The target was a BRCA1 C Terminus (BRCT) domain-containing protein from Desulfobulbaceae, or possibly one domain of it: MSLTEYFANSENREMIASLLDLGLTIETVVQGNSENNPLEGAIFLFTGSLSQMSRNEAKQLVKDLGGRVVSGLSKKVTHLVAGEKAGSKLKKAAELGVTVVDESAFLRIVGRT

The starting binder was an antibody Fv: VH: QVQLLESGAELARPGASVKLSCKASGYTFPNYAFQWVRQRPGQGLEWIGAIYPGNGETRYSQKFKGKATLTADTSSSTASMQLSSLASEDSAVYYCARAGPGFLYWGQGTSVTVSS VL: DIQMTQSPSSLSASLGGKVTITCKANQDVSNFVAWYQHKPGKGPRLLIYYANALASGISSRFSGSGSGRDYSFSISNLEPEDAATYYCLQDENDPPTFGGGTKLEIK

Here is the predicted structure of the unmutated complex.
């Protein structure tokens, strides 16, 4: 059984959660070893292009800080990183109460500057 | 765990120079900018400058150009600030901080006292 | 340089209460405002970044709001450990500049 098949089963995931009450979490052990998660709970969506880095570099910076990156706008998005874009995503983000940041704000949030 | 450990207290005479250090651990040192901030006795916080160790780029408050020099040594994971031509108004507590987000992790502060 | 006018410079409040501190910039800072707690003998602690985002590990009793030039920071359900000096910081434009600070006493 591959790890992928093992974790596809919801009963196996629930059993792993029970074992975590014994002081070991697969996710906690991975996260707890010499790392920082200052963006834990933050959910980023990128739209448009960035001038200072590739989109993949930007996504990796978020992940290195414990944040998550998604591909679609929803109320769960905490940060919409807006490159050179105008239009419906910015309007919809405002309607959903999603914080919009430009590239310079993003760079400060991830500690590039 | 991210930690920033600043060097010990400095006592200097007017006109001297001191070098303050900030040793980082618990993260990939070159990936995040360092900020330097001071607090003079009875005063608020004052930004001095920043360095990005990944490429060595620096930014300085105009007030501290010529006074402060920022460097970073990737091999020892240490950011440093040299303060030159010390005067009594340079007596303060000096902090290093790592960016991302904001000034997120701070050292404990290094006291610099300039006395004749 | 951008000036951050922080008010009040000091205040005293009761346990379980709520306080609000403001910072006004002399130009638009586009939500590039953070709030720090500073206690003697320690480095400052980030509470709020980008005007209203709660830093990781910080209690939801702390909150920030505002836009443009006008920013506010609040602490609800005050605890004894909240006694400290609080600073806003703008970093829209170099140099980043702090407000003058607010010393909070808990009575």
């Amino acid at each position: 059984m591959s790890l992928t098949e093992y974790f596809a089963n919801s009963e196996n995931r629930e059993m792993i959660a029970s074992l975590l009450d014994l002081g070991l979490t697969i996710e906690t052990v991975v996260q707890g070893n010499s790392e920082n998660n200052p963006l834990e709970g933050a959910i980023f969506l990128f739209t448009g292009s960035l001038s200072q880095m590739s989109r993949n570099e930007a996504k990796q910076l978020v992940k290195d800080l414990g944040g998550r990156v998604v591909s679609g706008l929803s109320k769960k998005v905490t940060h919409l990183v807006a490159g050179e874009k105008a239009g419906s995503k910015l309007k919809k983000a405002a309607e959903l109460g999603v914080t919009v940041v430009d590239e310079s704000a993003f760079l400060r949030i991830v500690g590039r500057t | 765990q991210v930690q920033l450990l600043e060097s010990g207290a400095e006592l200097a005479r007017p006109g001297a120079s001191v070098k303050l250090s900030c040793k980082a651990s618990g993260y990939t040192f070159p990936n995040y900018a360092f900020q330097w901030v001071r607090q003079r006795p009875g005063q608020g916080l004052e930004w001095i400058g920043a360095i990005y160790p990944g490429n060595g780029e620096t930014r300085y408050s105009q007030k501290f150009k010529g006074k402060a020099t920022l460097t970073a040594d990737t091999s020892s994971s240490t950011a440093s600030m040299q303060l030159s031509s010390l005067a009594s108004e340079d007596s303060a507590v000096y902090y290093c901080a790592r960016a991302g987000p904001g000034f997120l992790y701070w050292g404990q502060g290094t006291s610099v006292t300039v006395s004749s | 340089d951008i000036q951050m006018t922080q008010s009040p410079s000091s205040l005293s409040a009761s346990l379980g209460g709520k306080v609000t501190i403001t910072c006004k910039a002399n130009q638009d800072v586009s939500n590039f405002v953070a709030w720090y707690q500073h206690k003697p003998g320690k480095g400052p602690r980030l509470l709020i970044y980008y005007a209203n985002a709660l830093a990781s590990g910080i209690s939801s009793r702390f909150s920030g709001s505002g836009s443009g030039r006008d920013y506010s920071f609040s602490i609800s359900n005050l605890e004894p450990e909240d006694a400290a000096t609080y600073y806003c910081l703008q970093d829209e434009n170099d140099p980043p500049t702090f407000g003058g600070g607010t010393k909070l006493e808990i009575k």

Binder residues carry the prefix H: or L: for the heavy or light chain, and unprefixed residues belong to the target. Numbering is sequential along each chain. All structures were computed, and calculation alone decided whether a swap strengthened binding, weakened it or left it unchanged.

The site comprised the target's last helix and tail, from S104 to T113, the loop around P38, and a patch near T99 and V101. The heavy chain held the tail: H:A33 paired backbones with G111, H:Q35 hydrogen-bonded to the backbone of T113, and H:Y52 lay against R112. H:P101 nestled among P38, L39 and I109. The light chain met the helix through L:F32, L:Y50 and a salt bridge from L:D91 to R108. Each mutant was made from, and compared with, the best design at the time, called the parent sequence.

The first mutant was H:A99Y/H:Y105N, in CDR-H3. The alanine rested on G111, and the tyrosine brushed N36 and P38. Predicted affinity fell sharply. No reliable binding mode emerged, so the new contacts were unknown. A tyrosine may have been too bulky beside the tail, but losing the ring at H:105 could also have been responsible.

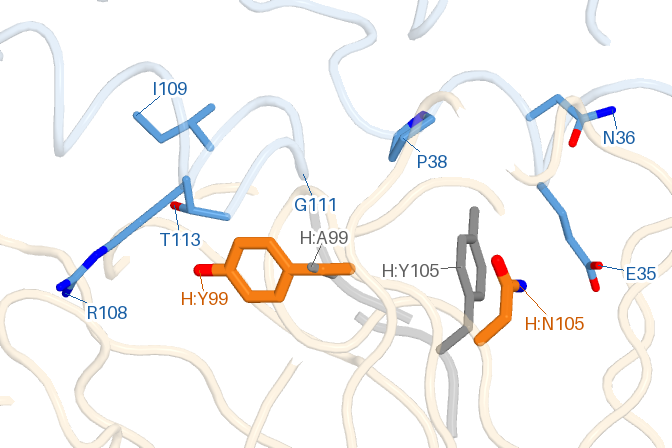
H:A99Y/H:Y105N near N36, P38 and G111, with old side chains in gray, new ones in orange and target residues in blue. The close-ups each come from a single predicted structure, whose polar contacts are dashed; the description keeps to bonds found in a majority of the models.

H:G100T/L:F32N changed a CDR-H3 glycine that skirted P38, L65 and R108 through G111, and a CDR-L1 phenylalanine that covered S104, A105 and R108. The calculation strongly disfavored the pair and could not place the antibody with confidence. Crowding by the branched threonine and loss of aromatic packing on the helix were both plausible causes.

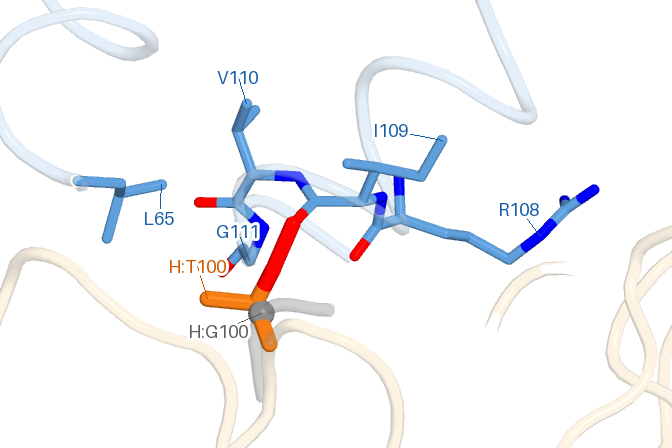
H:G100T beside L65 and the stretch from R108 to G111.

In H:A99K/H:G100S, the alanine on G111 was replaced along with the adjacent glycine at the end of the target's helix. The combination was predicted to impair binding severely, and the complex had no dependable geometry. This turn of CDR-H3 may have run too close to the target to accept larger, polar side chains.

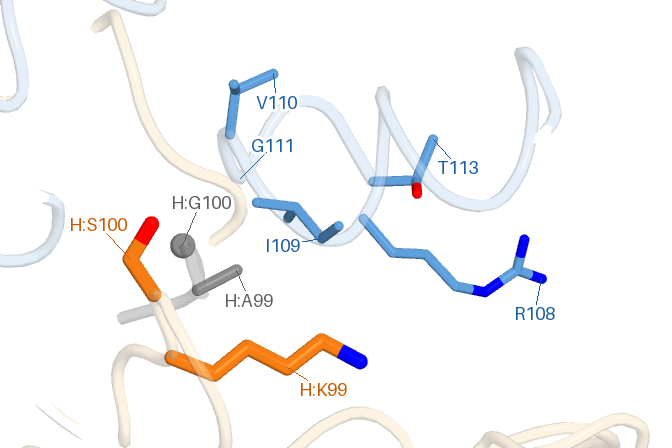
H:A99K/H:G100S laid onto the parent's pose, with R108 through G111 and T113.

L:Y49Q replaced a framework tyrosine in faint contact with L39, H79 and I109. The modelled interface deteriorated. Glutamine only grazed P38, while L:Y50 lost its packing on V101 and L:S56 its packing on P38, although L:E92 gained a salt bridge to R108. The ring probably helped to seat its neighbors.

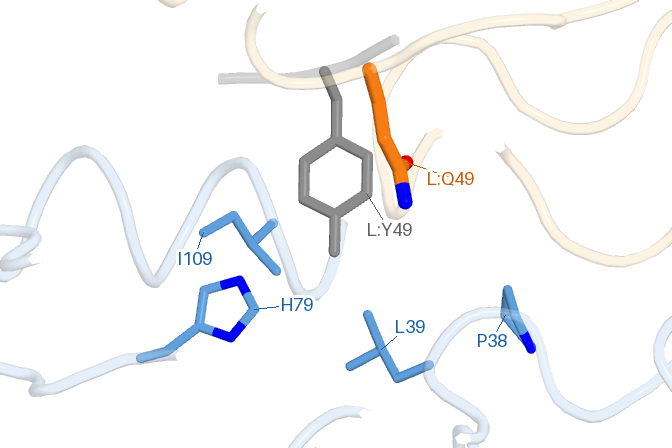
L:Y49Q among P38, L39, H79 and I109.

H:G26H added a side chain in CDR-H1, where glycine just reached N36. Predicted affinity was essentially unchanged, and the swap was not kept. Histidine made the same marginal contact, suggesting that this position had room to spare but little to grip.

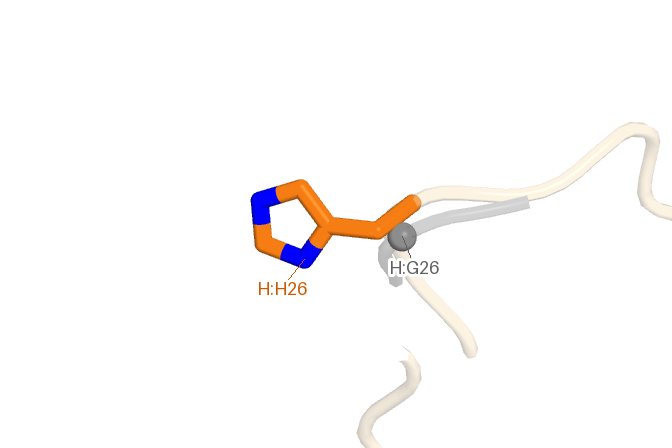
H:G26H with the old binder laid onto the new pose and no target residue near enough to draw.

H:N55Y/H:L104K altered a CDR-H2 asparagine at the fringe of R112 and a CDR-H3 leucine that leaned on P38. This mutant was disfavored by the calculation. The tyrosine found no lasting partner, while lysine still lay on P38. Hydrogen bonds appeared from the H:V2 backbone to N36 and from H:Y52 to R112, so the contacts did not readily explain the decline. Placing a charge against proline may have carried a desolvation cost.

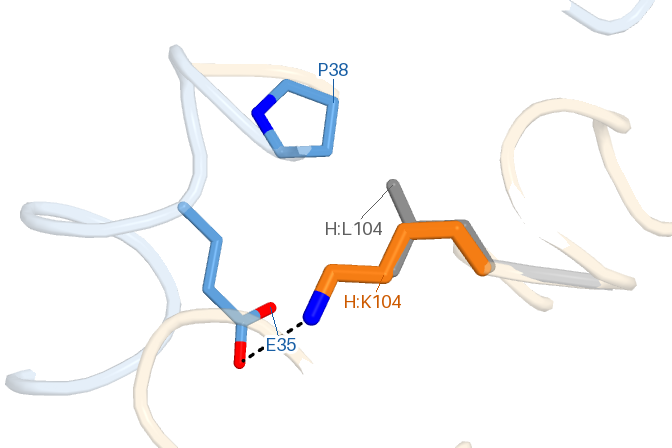
H:L104K near E35 and P38, with the old binder laid onto the new pose.

L:A53F enlarged a CDR-L2 alanine that had no consistent contact with the target. Predicted affinity rose greatly, and the mutant became the parent sequence. The phenyl ring packed against T78, H79 and T99, and nearby L:Y49 gained a hydrogen bond to H79. Threonine methyl groups and a histidine ring suit an aromatic partner, and phenylalanine apparently covered a surface that alanine was too short to reach.

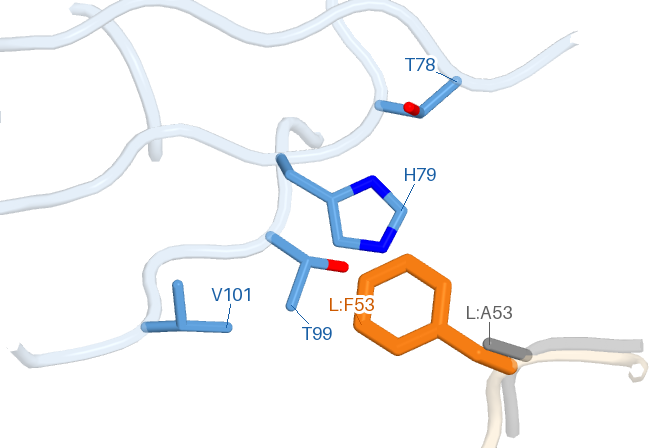
L:A53F with T78, H79, T99 and V101.

H:G100N/H:Y105N put asparagine at two CDR-H3 positions with glancing contacts, the glycine by the helix end and the tyrosine by N36 and P38. Binding was predicted to suffer badly, and no trustworthy arrangement of the complex was found. Added bulk at H:100, the missing ring at H:105, or both could have unsettled the loop.

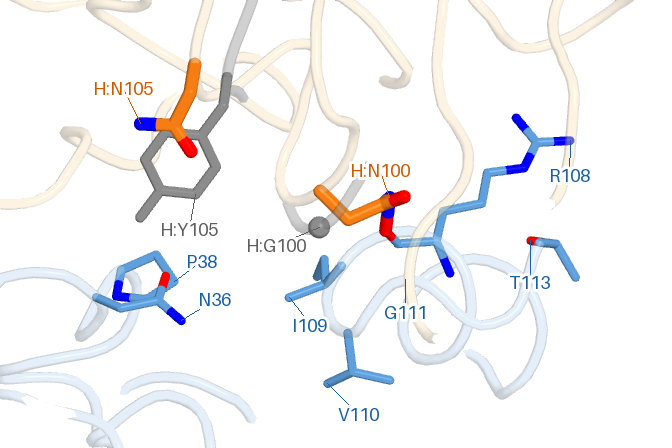
H:G100N/H:Y105N with N36, P38 and R108 through G111.

L:Y49W exchanged the framework tyrosine, which now hydrogen-bonded to H79 and touched I109. Predicted affinity fell. Tryptophan instead bonded to the backbone of P38 and lay against L39 and A42. Neighboring rings picked up contacts, but H:P101 lost its packing on I109, and L:F32 its packing on S104 and R108. With glutamine also disfavored, tyrosine seemed to have the size and shape that kept the surrounding interface in register.

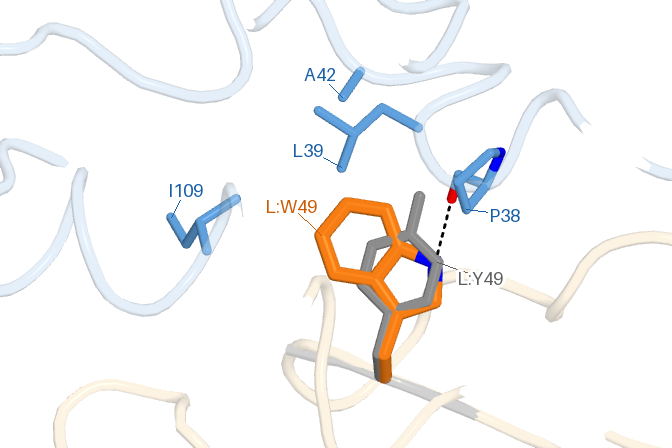
L:Y49W among P38, L39, A42 and I109, with the old binder laid onto the new pose.

H:Y52D placed an acid in CDR-H2, where tyrosine lay along R112. The swap was predicted to impair binding. Aspartate formed no persistent contact, and the antibody shifted, with the L:E92 backbone gaining a hydrogen bond to R108. A broad ring can engage an arginine along much of its length, whereas the short carboxylate was probably unable to reach it despite the opposite charge.

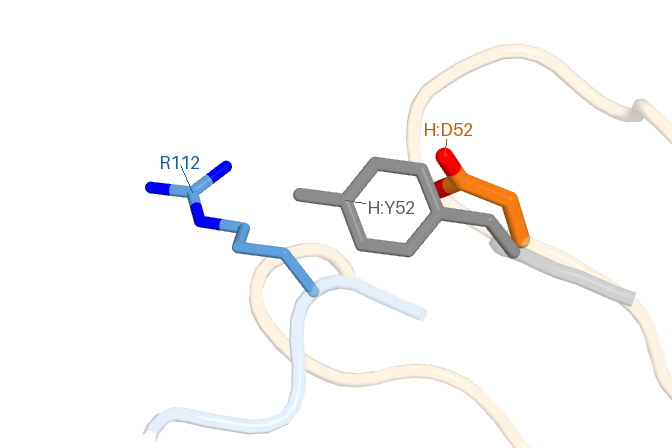
H:Y52D beside R112.

H:Y52W/H:Y105Q replaced both the tyrosine on R112 and the one bordering N36 and P38. The mutant was heavily disfavored by the calculation, and its placement was too uncertain to read contacts from. Tryptophan preserved aromatic character at H:52, but its effect could not be separated from that of removing the other ring.

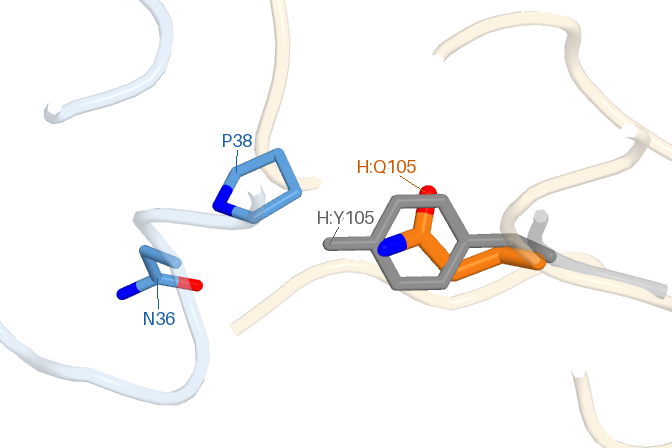
H:Y105Q near N36 and P38.

H:Y105D changed only that CDR-H3 tyrosine, with its light touch on N36 and P38. The modelled interface deteriorated markedly. Aspartate had no stable target partner, the antibody moved, and L:F32 lost its packing on S104. The tyrosine's sparse contacts did not account for so large an effect. It may have supported the shape of CDR-H3, which would also fit the double mutants carrying asparagine or glutamine there.

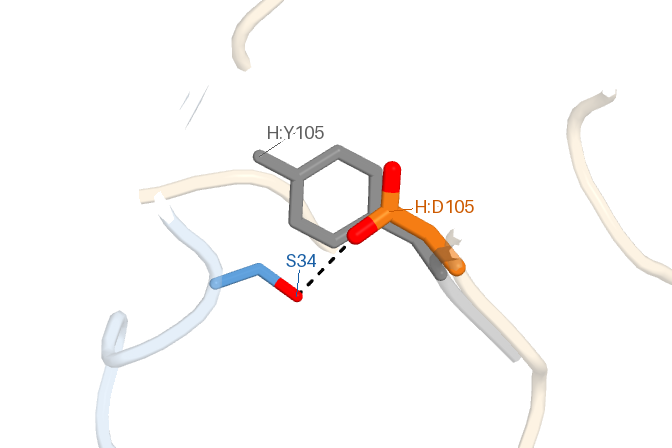
H:Y105D near S34, with the old binder laid onto the new pose.

In H:Y52P/H:G100L, proline replaced the ring against R112, and leucine replaced the glycine close to P38, L65 and the helix end. Predicted affinity dropped steeply, with no credible docking geometry. Every mutant that gave H:100 a side chain had fared this way, consistent with a tight space, although each also carried a second swap.

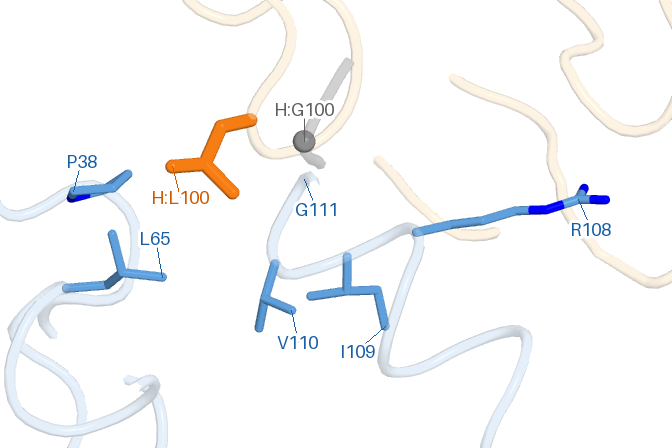
H:G100L among P38, L65 and R108 through G111.

L:F32W/L:S56T enlarged the phenylalanine on S104, A105 and R108 and the CDR-L2 serine on P38. Together, the swaps were predicted to impair binding greatly. Threonine stayed on P38 and hydrogen-bonded to its backbone, while tryptophan retained only A105 and R108. The L:E92 backbone bonded to R108, but the L:D91 salt bridge disappeared, as did packing of L:Y50 on A105 and L:F53 on T78. The larger ring may have wedged the light chain away, though neither swap was tested alone.

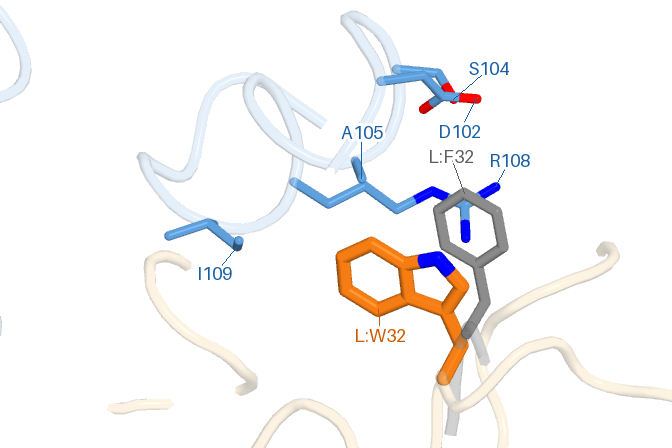
L:F32W with D102, S104, A105, R108 and I109.

H:T28R lengthened a CDR-H1 residue that had no regular target contact. The calculation showed no clear preference, and the parent sequence was retained. Arginine formed a salt bridge with D64, and H:L104 reached N33. At an interface rim, the cost of desolvating and ordering an arginine can offset such a bridge, as may have happened here.

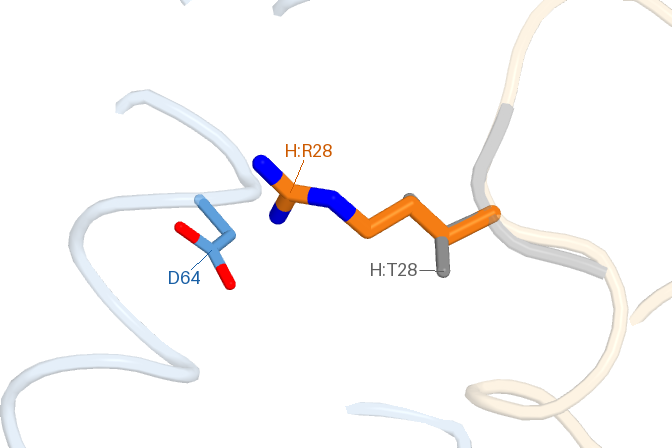
H:T28R and D64, with the old binder laid onto the new pose.

H:Y52E/L:Y50W replaced the tyrosine on R112 and a CDR-L2 tyrosine that spanned T99, V101 and A105. A large fall in predicted affinity followed. Glutamate merely skimmed R112 and T113, while tryptophan kept the old partners and added I109. H:N31 and L:D91 gained contacts with R112 and R108, respectively, but L:F53 lost T78. As with aspartate, an acid at H:52 seemed a poor substitute for the ring, and the tryptophan may also have disturbed L:F53.

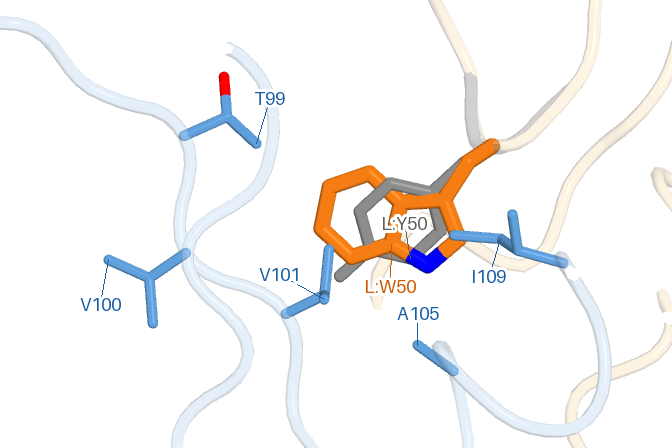
L:Y50W with T99, V101, A105 and I109, the old binder being laid onto the new pose.

L:Y50F removed just the hydroxyl from the tyrosine over T99, V101 and A105. Predicted binding held about level, so the swap was set aside. Phenylalanine covered the same residues, implying that the ring did most of the work on this largely nonpolar patch.

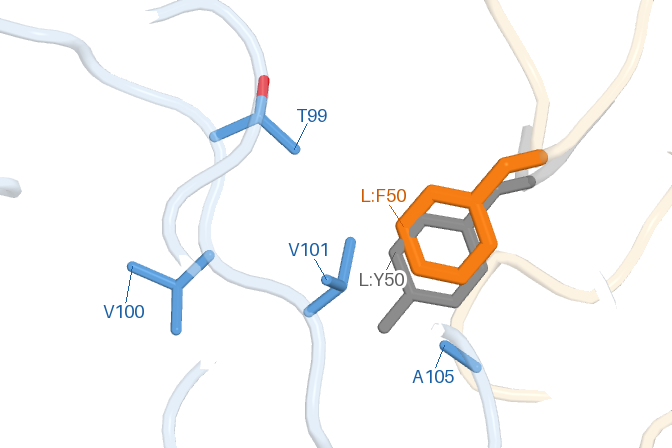
L:Y50F with T99, V100, V101 and A105.

L:N52K/L:S56M changed two CDR-L2 residues, an asparagine without a steady partner and the serine on P38. The modelled interface improved, and both swaps were kept. Lysine lay against T99 and hydrogen-bonded to it, while methionine stretched across P38 and E40. In the heavy chain, H:V2 paired backbones with S34 and packed against S34 and N36. The longer side chains probably extended the interface at its edges, but their separate contributions were unknown.

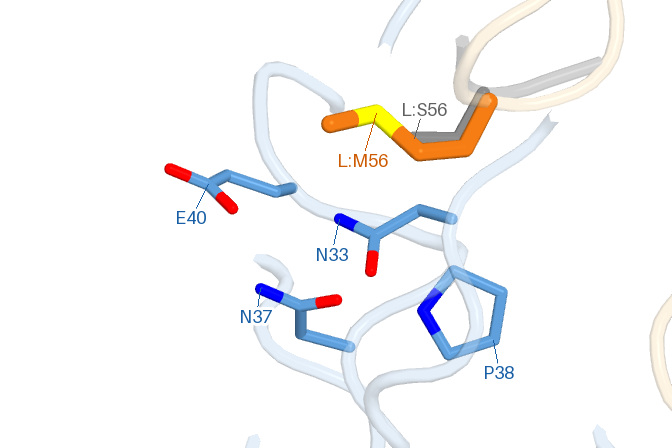
L:S56M near N33, N37, P38 and E40, with the old binder laid onto the new pose.

The best design overall carried L:N52K/L:A53F/L:S56M and was predicted to bind far better than the starting antibody, with a confidently modelled interface: VH: QVQLLESGAELARPGASVKLSCKASGYTFPNYAFQWVRQRPGQGLEWIGAIYPGNGETRYSQKFKGKATLTADTSSSTASMQLSSLASEDSAVYYCARAGPGFLYWGQGTSVTVSS VL: DIQMTQSPSSLSASLGGKVTITCKANQDVSNFVAWYQHKPGKGPRLLIYYAKFLAMGISSRFSGSGSGRDYSFSISNLEPEDAATYYCLQDENDPPTFGGGTKLEIK

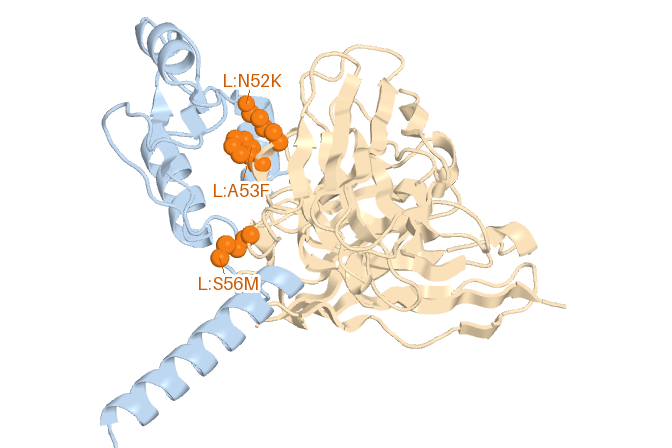
The final complex, with the target in pale blue, the binder in pale orange and the side chains of L:N52K/L:A53F/L:S56M as orange spheres.

The predictions favored a binder that preserved its hold on the last helix and tail while reaching outward through CDR-L2. That hold comprised the H:A33 backbone on G111, H:Y32 on L65 and G111, H:Y52 on R112, H:P101 on P38, L39 and I109, L:F32 on the helix, and the acid L:D91 paired with R108. The clearest computed gain came from an aromatic ring at L:53 against T78, H79 and T99. Lysine at L:52 and methionine at L:56 were favored as a pair. Tyrosine was preferred at L:49 and H:105, whereas either tyrosine or phenylalanine served at L:50.

The calculations argued against replacing H:Y52 or H:Y105 with an acid, and against glutamine or tryptophan at L:49. On the evidence of double mutants only, they also discouraged enlarging H:A99 or H:G100, replacing L:F32, and putting lysine at H:104. A peripheral salt bridge to D64 brought no clear predicted benefit. Overall, the models favored a compact CDR-H3 turn, well-fitted aromatic rings around it, and CDR-L2 side chains long enough to cover the adjoining surface.